The target is an ImmA/IrrE family metallo-endopeptidase from Lactiplantibacillus plantarum, or possibly one domain of it. Its site is a largely helical surface bordered by loops, and the binder is a 64-residue minibinder with two helices and a C-terminal loop.

Target sequence: MNVQFNNLGSNIYGYNNNSHRIPMIVINNTIDERTQDGVCYHEIFHIRHHKGFNTQFFAINTTSFLSDDNETEANKFMLAMLKEEYGWSKQEDVLDFLDFFKLPHELASLI

Starting binder: NLSQKEFLKTFRELDKSFDKLQNEIKKRGKATPSEERQIDNYDNAFDKLYKKFKASGGSFSAFA

Structure prediction before any mutation:
């Protein structure tokens, strides 16, 4: 898998291109490193399970953040993977969890 | 039956080993016929893993 870090502006966390034998992920280099870990899991899920789709992970301040079932599933996978990787155990700390990864609080509905 | 924890662990292991293969192919610029078969085997493994999780009624929840 080819992973690149580029400035994507303020409206896109990352995107993927899975139309070739070696897929590509581009992660926004202007966001926090912990957020980038989440973005990577989100895009990896698309590459492995939503083959043939090129997707963009939009920042929360866009209207398309939770726009379809495929994005919702990728976000749920991302959150589950981050929780397991960092050993986060307290459910009442949902907003603290999201703040630690600098992820939008709108994701709380997926937790 | 496949739990979320088992799915995430197996996904991570498959992704890590598949990434190593893809990086070797990237360095050479082309897959060998053996490597093409390995790519197909990984793709099938990911598909089977996800289908098994969904067939068990699986849904991802960070704080289930």

The target's helices present nonpolar residues such as I44, F45, F77 and M81 alongside the polar R48, H49 and E73, while its loops contribute M1, R21, I22 and W88. All structures and binding effects described here are model predictions, not experimental findings. Each design makes two replacements in the baseline, the best binder so far, so their separate effects can only be inferred.

What happens with D43Y in the second helix and A62D in the terminal loop? Predicted affinity is lower. Binder D43 forms a salt bridge with target K51, whereas tyrosine lies against R48 and K51 with no charge to offer. Binder A62 rests on target L79 and K83, but aspartate finds no steady partner. Either loss could outweigh the gains elsewhere, which include a salt bridge from binder R12 to target E84.

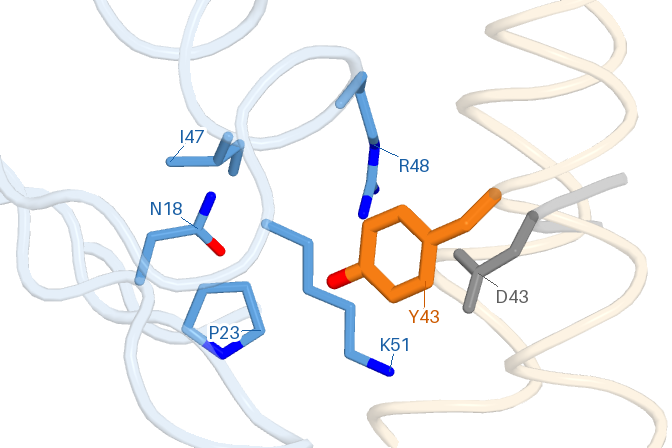
D43Y near target R48 and K51, with the old side chain in gray, the new one in orange and target residues in blue. The close-ups each come from a single predicted structure, whose polar contacts are dashed; only those that persist from model to model count as bonds in the text.

How does the binder fare with E36Q in the second helix and F63D in the loop? It underperforms badly in silico, and the model cannot place it with confidence. In the baseline, E36 pairs with target R21, and F63 nestles among target K83, W88, Q91, V94, F97 and I111. Putting a carboxylate into that largely nonpolar pocket seems the greater cost, although removing the charge at 36 may contribute.

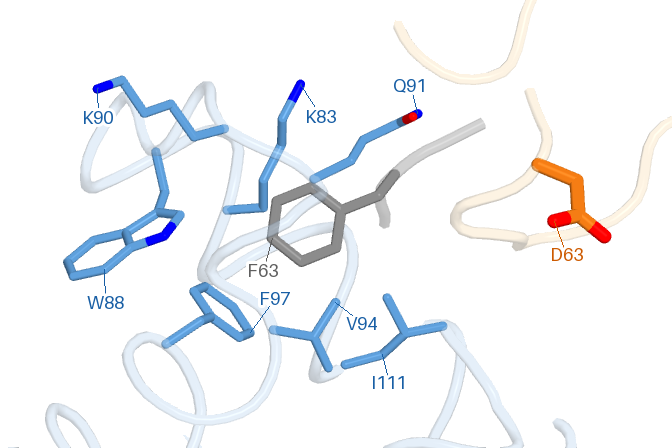
F63D laid onto the earlier pose, among target W88, V94, F97 and I111.

What about D40H in the second helix with A62G? The pair is expected to reduce affinity. Neither residue at binder position 40 holds a steady contact. Glycine at 62 makes a backbone hydrogen bond to target K83 but gives up alanine's packing on L79 and K83. As with A62D, binder F60 also loses touch with target E73, suggesting that the small methyl group helps seat the loop.

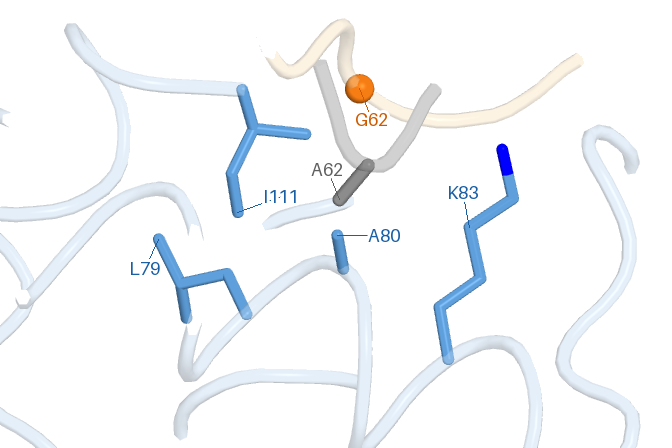
A62G beside target L79, A80 and K83.

Does anything change with I25T in the first helix and A64I at the C-terminus? Predicted affinity falls. Binder I25 leans on target I22, and the smaller, more polar threonine does not keep that contact. Position 64 has no steady partner before or after, so the lost hydrophobic pairing is the likelier explanation.

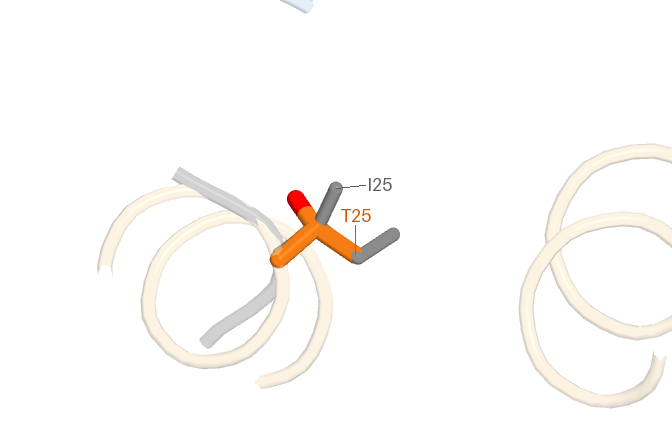
I25T with the old binder laid onto the new pose, where no target residue is close enough to draw.

Where do D19S and Q22E, both in the first helix, take the design? It outperforms the baseline in silico. Binder position 19 trades a hydrogen bond to the backbone of target M1 for one to target R48. Glutamate at 22 keeps glutamine's contacts with target M1 and P23, adds packing on I22 and forms a salt bridge with R48. Fuller engagement of that arginine plausibly helps, and both replacements enter the baseline.

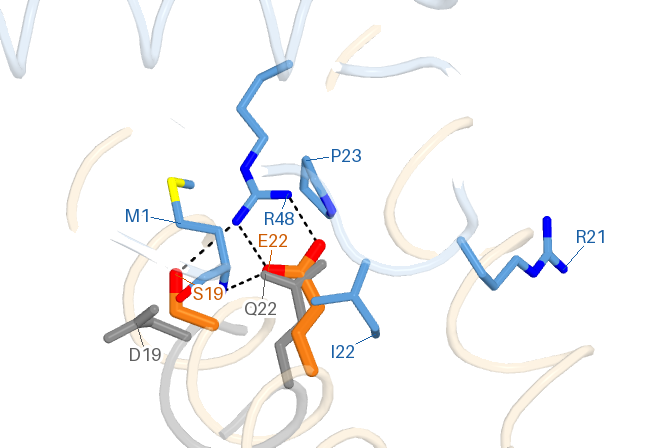
Q22E and D19S near target M1, I22, P23 and R48.

What follows from F46Y and Y50R in the second helix? Predicted affinity is lower. Tyrosine at binder position 46 still lies on target R48 and also touches H49. Arginine at 50 turns a hydrogen bond to target E73 into a salt bridge and stays against H49, but it no longer covers F45. The new charge pair may be poor compensation for that nonpolar contact.

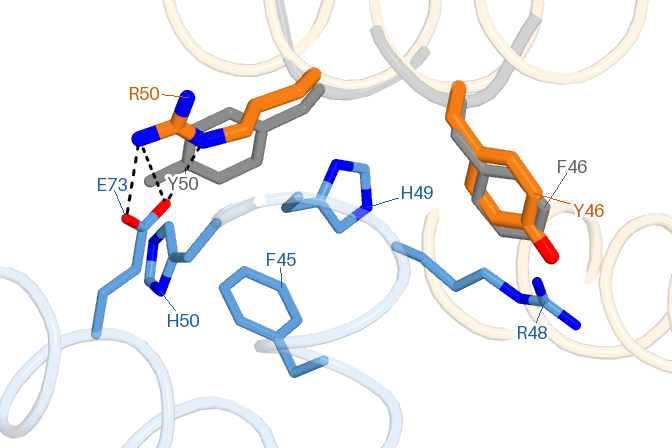
Y50R and F46Y facing target F45, R48, H49 and E73.

How do F11H and K26M in the first helix compare? Together they are expected to enhance affinity. Binder F11 spreads across target I44, F45, R48, H49 and F77. Histidine touches only H49 and F77, but adds a hydrogen bond to H49. Methionine at 26 swaps lysine's hydrogen bond to target N2 for packing on N2 and I22. A well-placed polar ring, better cover for I22, or both could explain the gain, even though binder S19 loses its bond to target R48. Both replacements are carried forward.

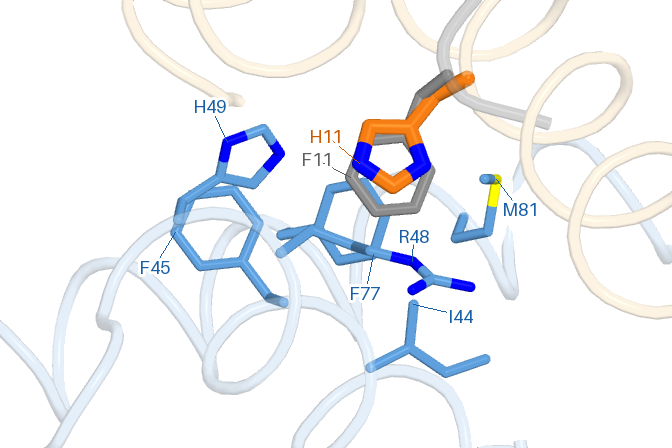
F11H near target I44, F45, R48, H49 and F77.

What if isoleucine takes a place in each helix, through F18I and Y50I? Predicted affinity is about the same, and the baseline stays. Binder I18 only grazes target R48, where phenylalanine lay against it. Binder I50 loses the hydrogen bond to target E73 but still covers F45 and H49. Set beside Y50R, this suggests that nonpolar cover of F45 matters more than a polar link to E73.

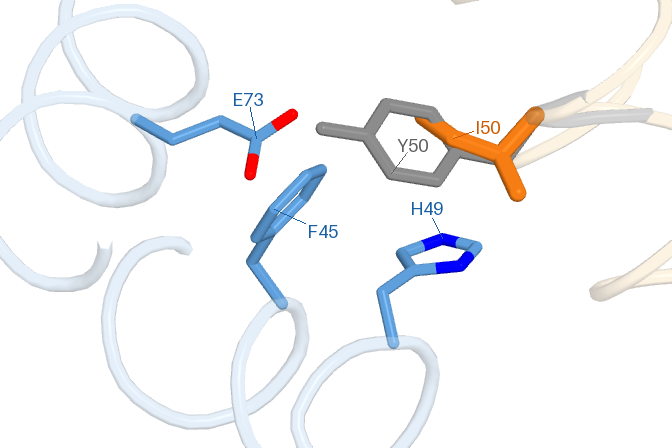
Y50I beside target F45, H49 and E73.

What comes of E36I together with F60N in the loop? The design underperforms in silico, and it docks differently. In the baseline, binder E36 is salt-bridged to target R21, while F60 lies across target F45, E73, K76 and F77. Now I36 sits on target M81 and E84, and N60 reaches the loop from H20 to I22, hydrogen bonding to its backbone. Such a rearrangement suggests that one or both original residues help fix the binder's orientation.

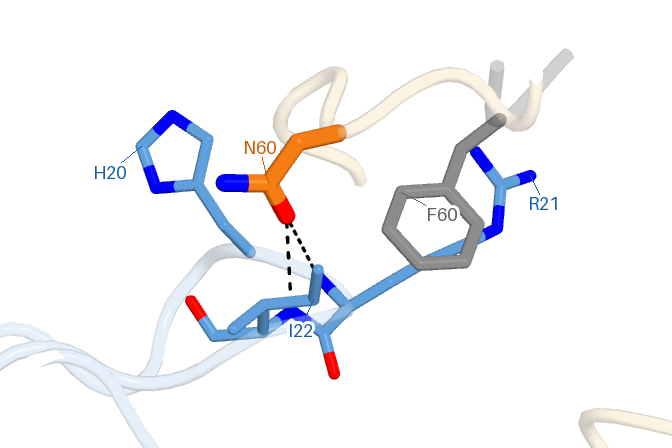
F60N near target H20, R21 and I22, with the old binder laid onto the new pose.

What do K5S and L8R do near the start of the first helix? Predicted affinity drops sharply. Serine at 5 loses lysine's contact with target E84. Binder L8 fits against target F77, A80 and M81; arginine keeps A80 and M81 and pairs with E84, but leaves F77. A long, charged side chain probably suits this hydrophobic patch poorly, even with a salt bridge available.

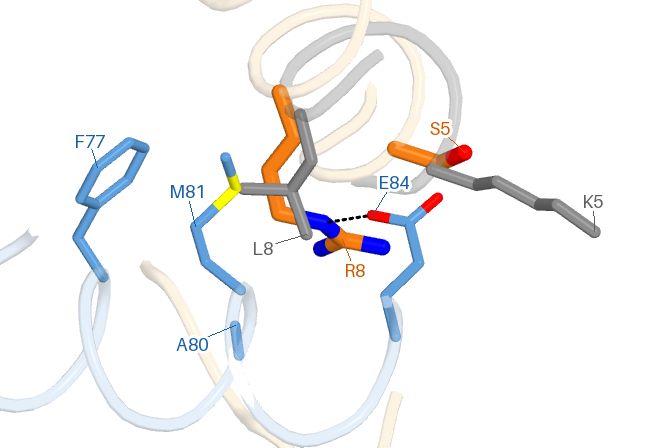
L8R and K5S near target F77, A80, M81 and E84.

And K5N with D15W, further along the same helix? No real change in affinity is expected, so neither is kept. Tryptophan at 15 gives up a salt bridge to target R48 and instead spreads over M1, I44, I47 and R48, while binder E22 also loses its bridge to R48. Added packing may balance the lost charge pairs. Asparagine at 5 loses target E84 just as serine did, which points toward L8R as the main trouble in the previous design.

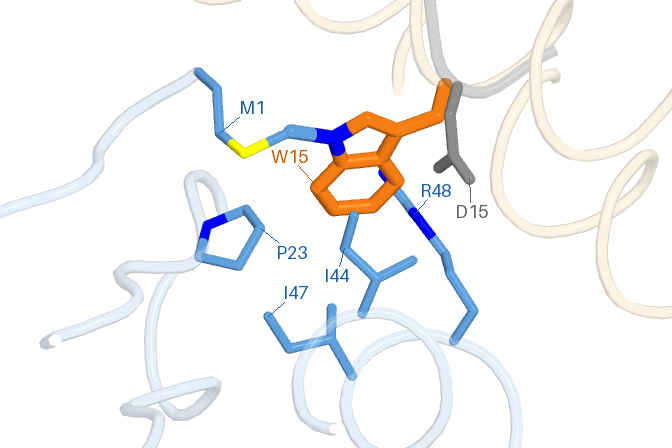
D15W among target M1, I44, I47 and R48.

What is the effect of combining H11L with F60N? The design underperforms by a wide margin in silico, with no reliable placement on the target. Leucine cannot make the hydrogen bond from binder H11 to target H49, and asparagine lacks the ring that F60 lays on target F45 and F77. Both original residues touch target F77, so the pair may weaken the same region from two sides.

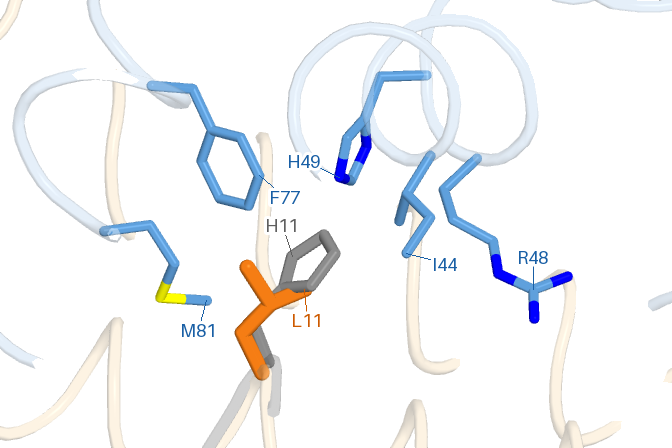
H11L laid onto the earlier pose, near target R48, H49 and F77.

How about F7L in the first helix and S61A in the loop? These are expected to reduce affinity. Binder F7 rests on target F77, and leucine makes no steady contact in its place. Binder S61 only brushes target I111, a touch that alanine loses. The missing aromatic contact looks like the larger cost.

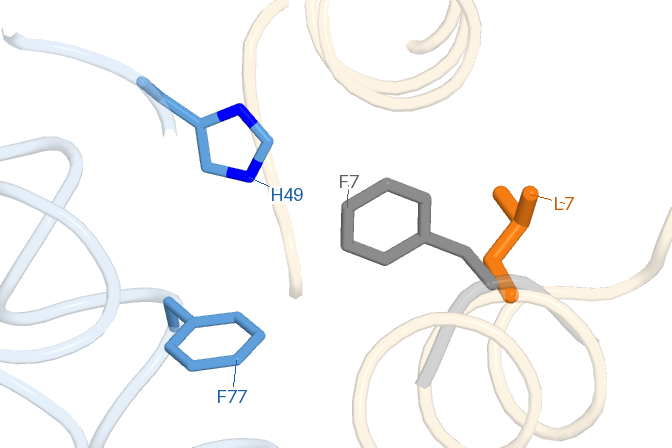
F7L near target H49 and F77.

What results from D15Q and F18K in the first helix? Predicted affinity is higher. Glutamine at 15 replaces the salt bridge to target R48 with a hydrogen bond and adds packing on I44. Lysine at 18 puts a positive charge near R48, where phenylalanine had packed, which would ordinarily be unfavorable. Binder E22 and D43 also lose their salt bridges to target R48 and K51. New packing, including binder R12 on target M81 and Y50 on E73, may help, but the contacts do not fully explain the gain. Both replacements join the baseline.

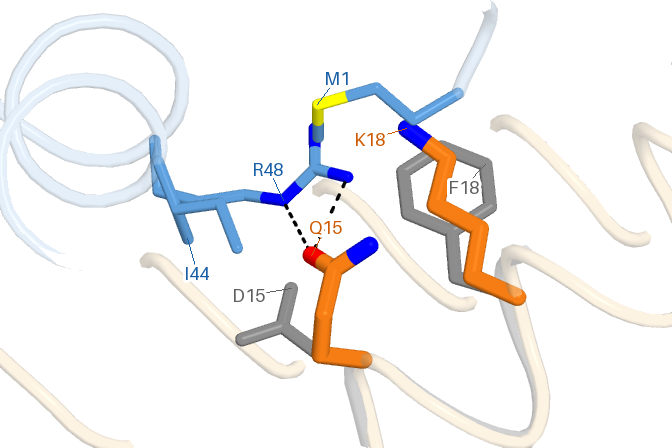
D15Q and F18K near target M1, I44 and R48.

What happens when L8F is paired with E36V? A large reduction in affinity is expected. Phenylalanine at 8 keeps target F77, A80 and M81 and reaches E84, but binder H11 loses its hold on target H49 and F77. Valine at 36 touches target R21 without glutamate's salt bridge or backbone hydrogen bond. The bulkier ring may displace its neighbor on the helix, though the loss at R21 could matter as much.

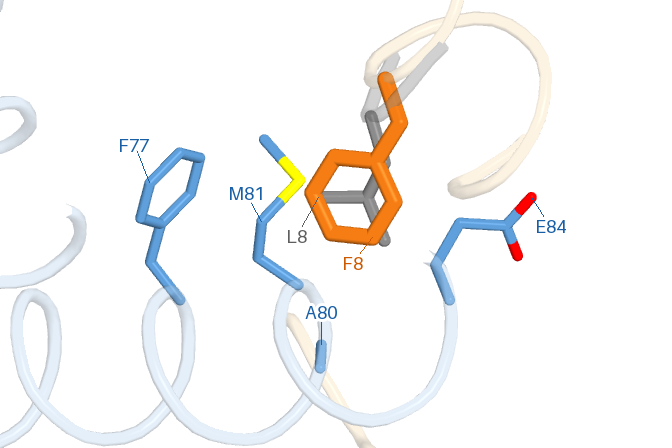
L8F against target F77, A80, M81 and E84.

What about L8N with R12K, one helical turn apart? Predicted affinity is much lower. Lysine at 12 touches target M81 just as arginine does. Asparagine at 8 also keeps M81 but loses F77 and A80, so a polar side chain on this nonpolar patch is the likelier cause.

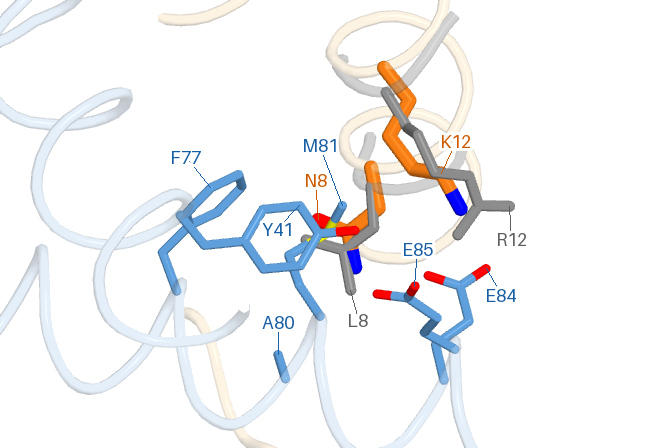
L8N and R12K near target F77, A80 and M81.

The best design overall carries F11H, D15Q, F18K, D19S, Q22E and K26M, all in the first helix. It far outperforms the starting binder in silico, and its interface is predicted with confidence.

Final binder: NLSQKEFLKTHRELQKSKSKLENEIMKRGKATPSEERQIDNYDNAFDKLYKKFKASGGSFSAFA

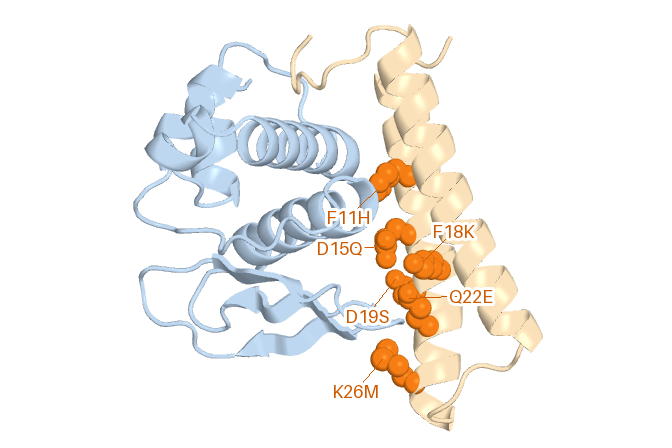
The final complex, with the target in pale blue, the binder in pale orange and side chains that differ from the start as orange spheres.

What, then, does this target want? The predictions favor nonpolar cover around target F45, F77, A80 and M81, supplied by aromatic rings at binder positions 7 and 60, leucine at 8, and tyrosine or isoleucine at 50. Leucine appears to be the right size as well as the right chemistry, since designs with a charged, polar or bulkier residue at 8 all fare far worse. In the binder's loop, the predictions favor phenylalanine at 63 for the pocket around target W88 and F97, with alanine at 62 against L79.

They also favor hydrophobic residues at binder positions 25 and 26 against target I22, along with well-placed polar groups: histidine at 11 for target H49, glutamine at 15 for R48, glutamate at 22 for the backbone of M1, and glutamate at 36 for R21. Because the replacements come in pairs, each preference remains an inference. The changes to avoid are those that put charge into the nonpolar patches, strip away the aromatic anchors, or trade close hydrophobic packing for a new salt bridge.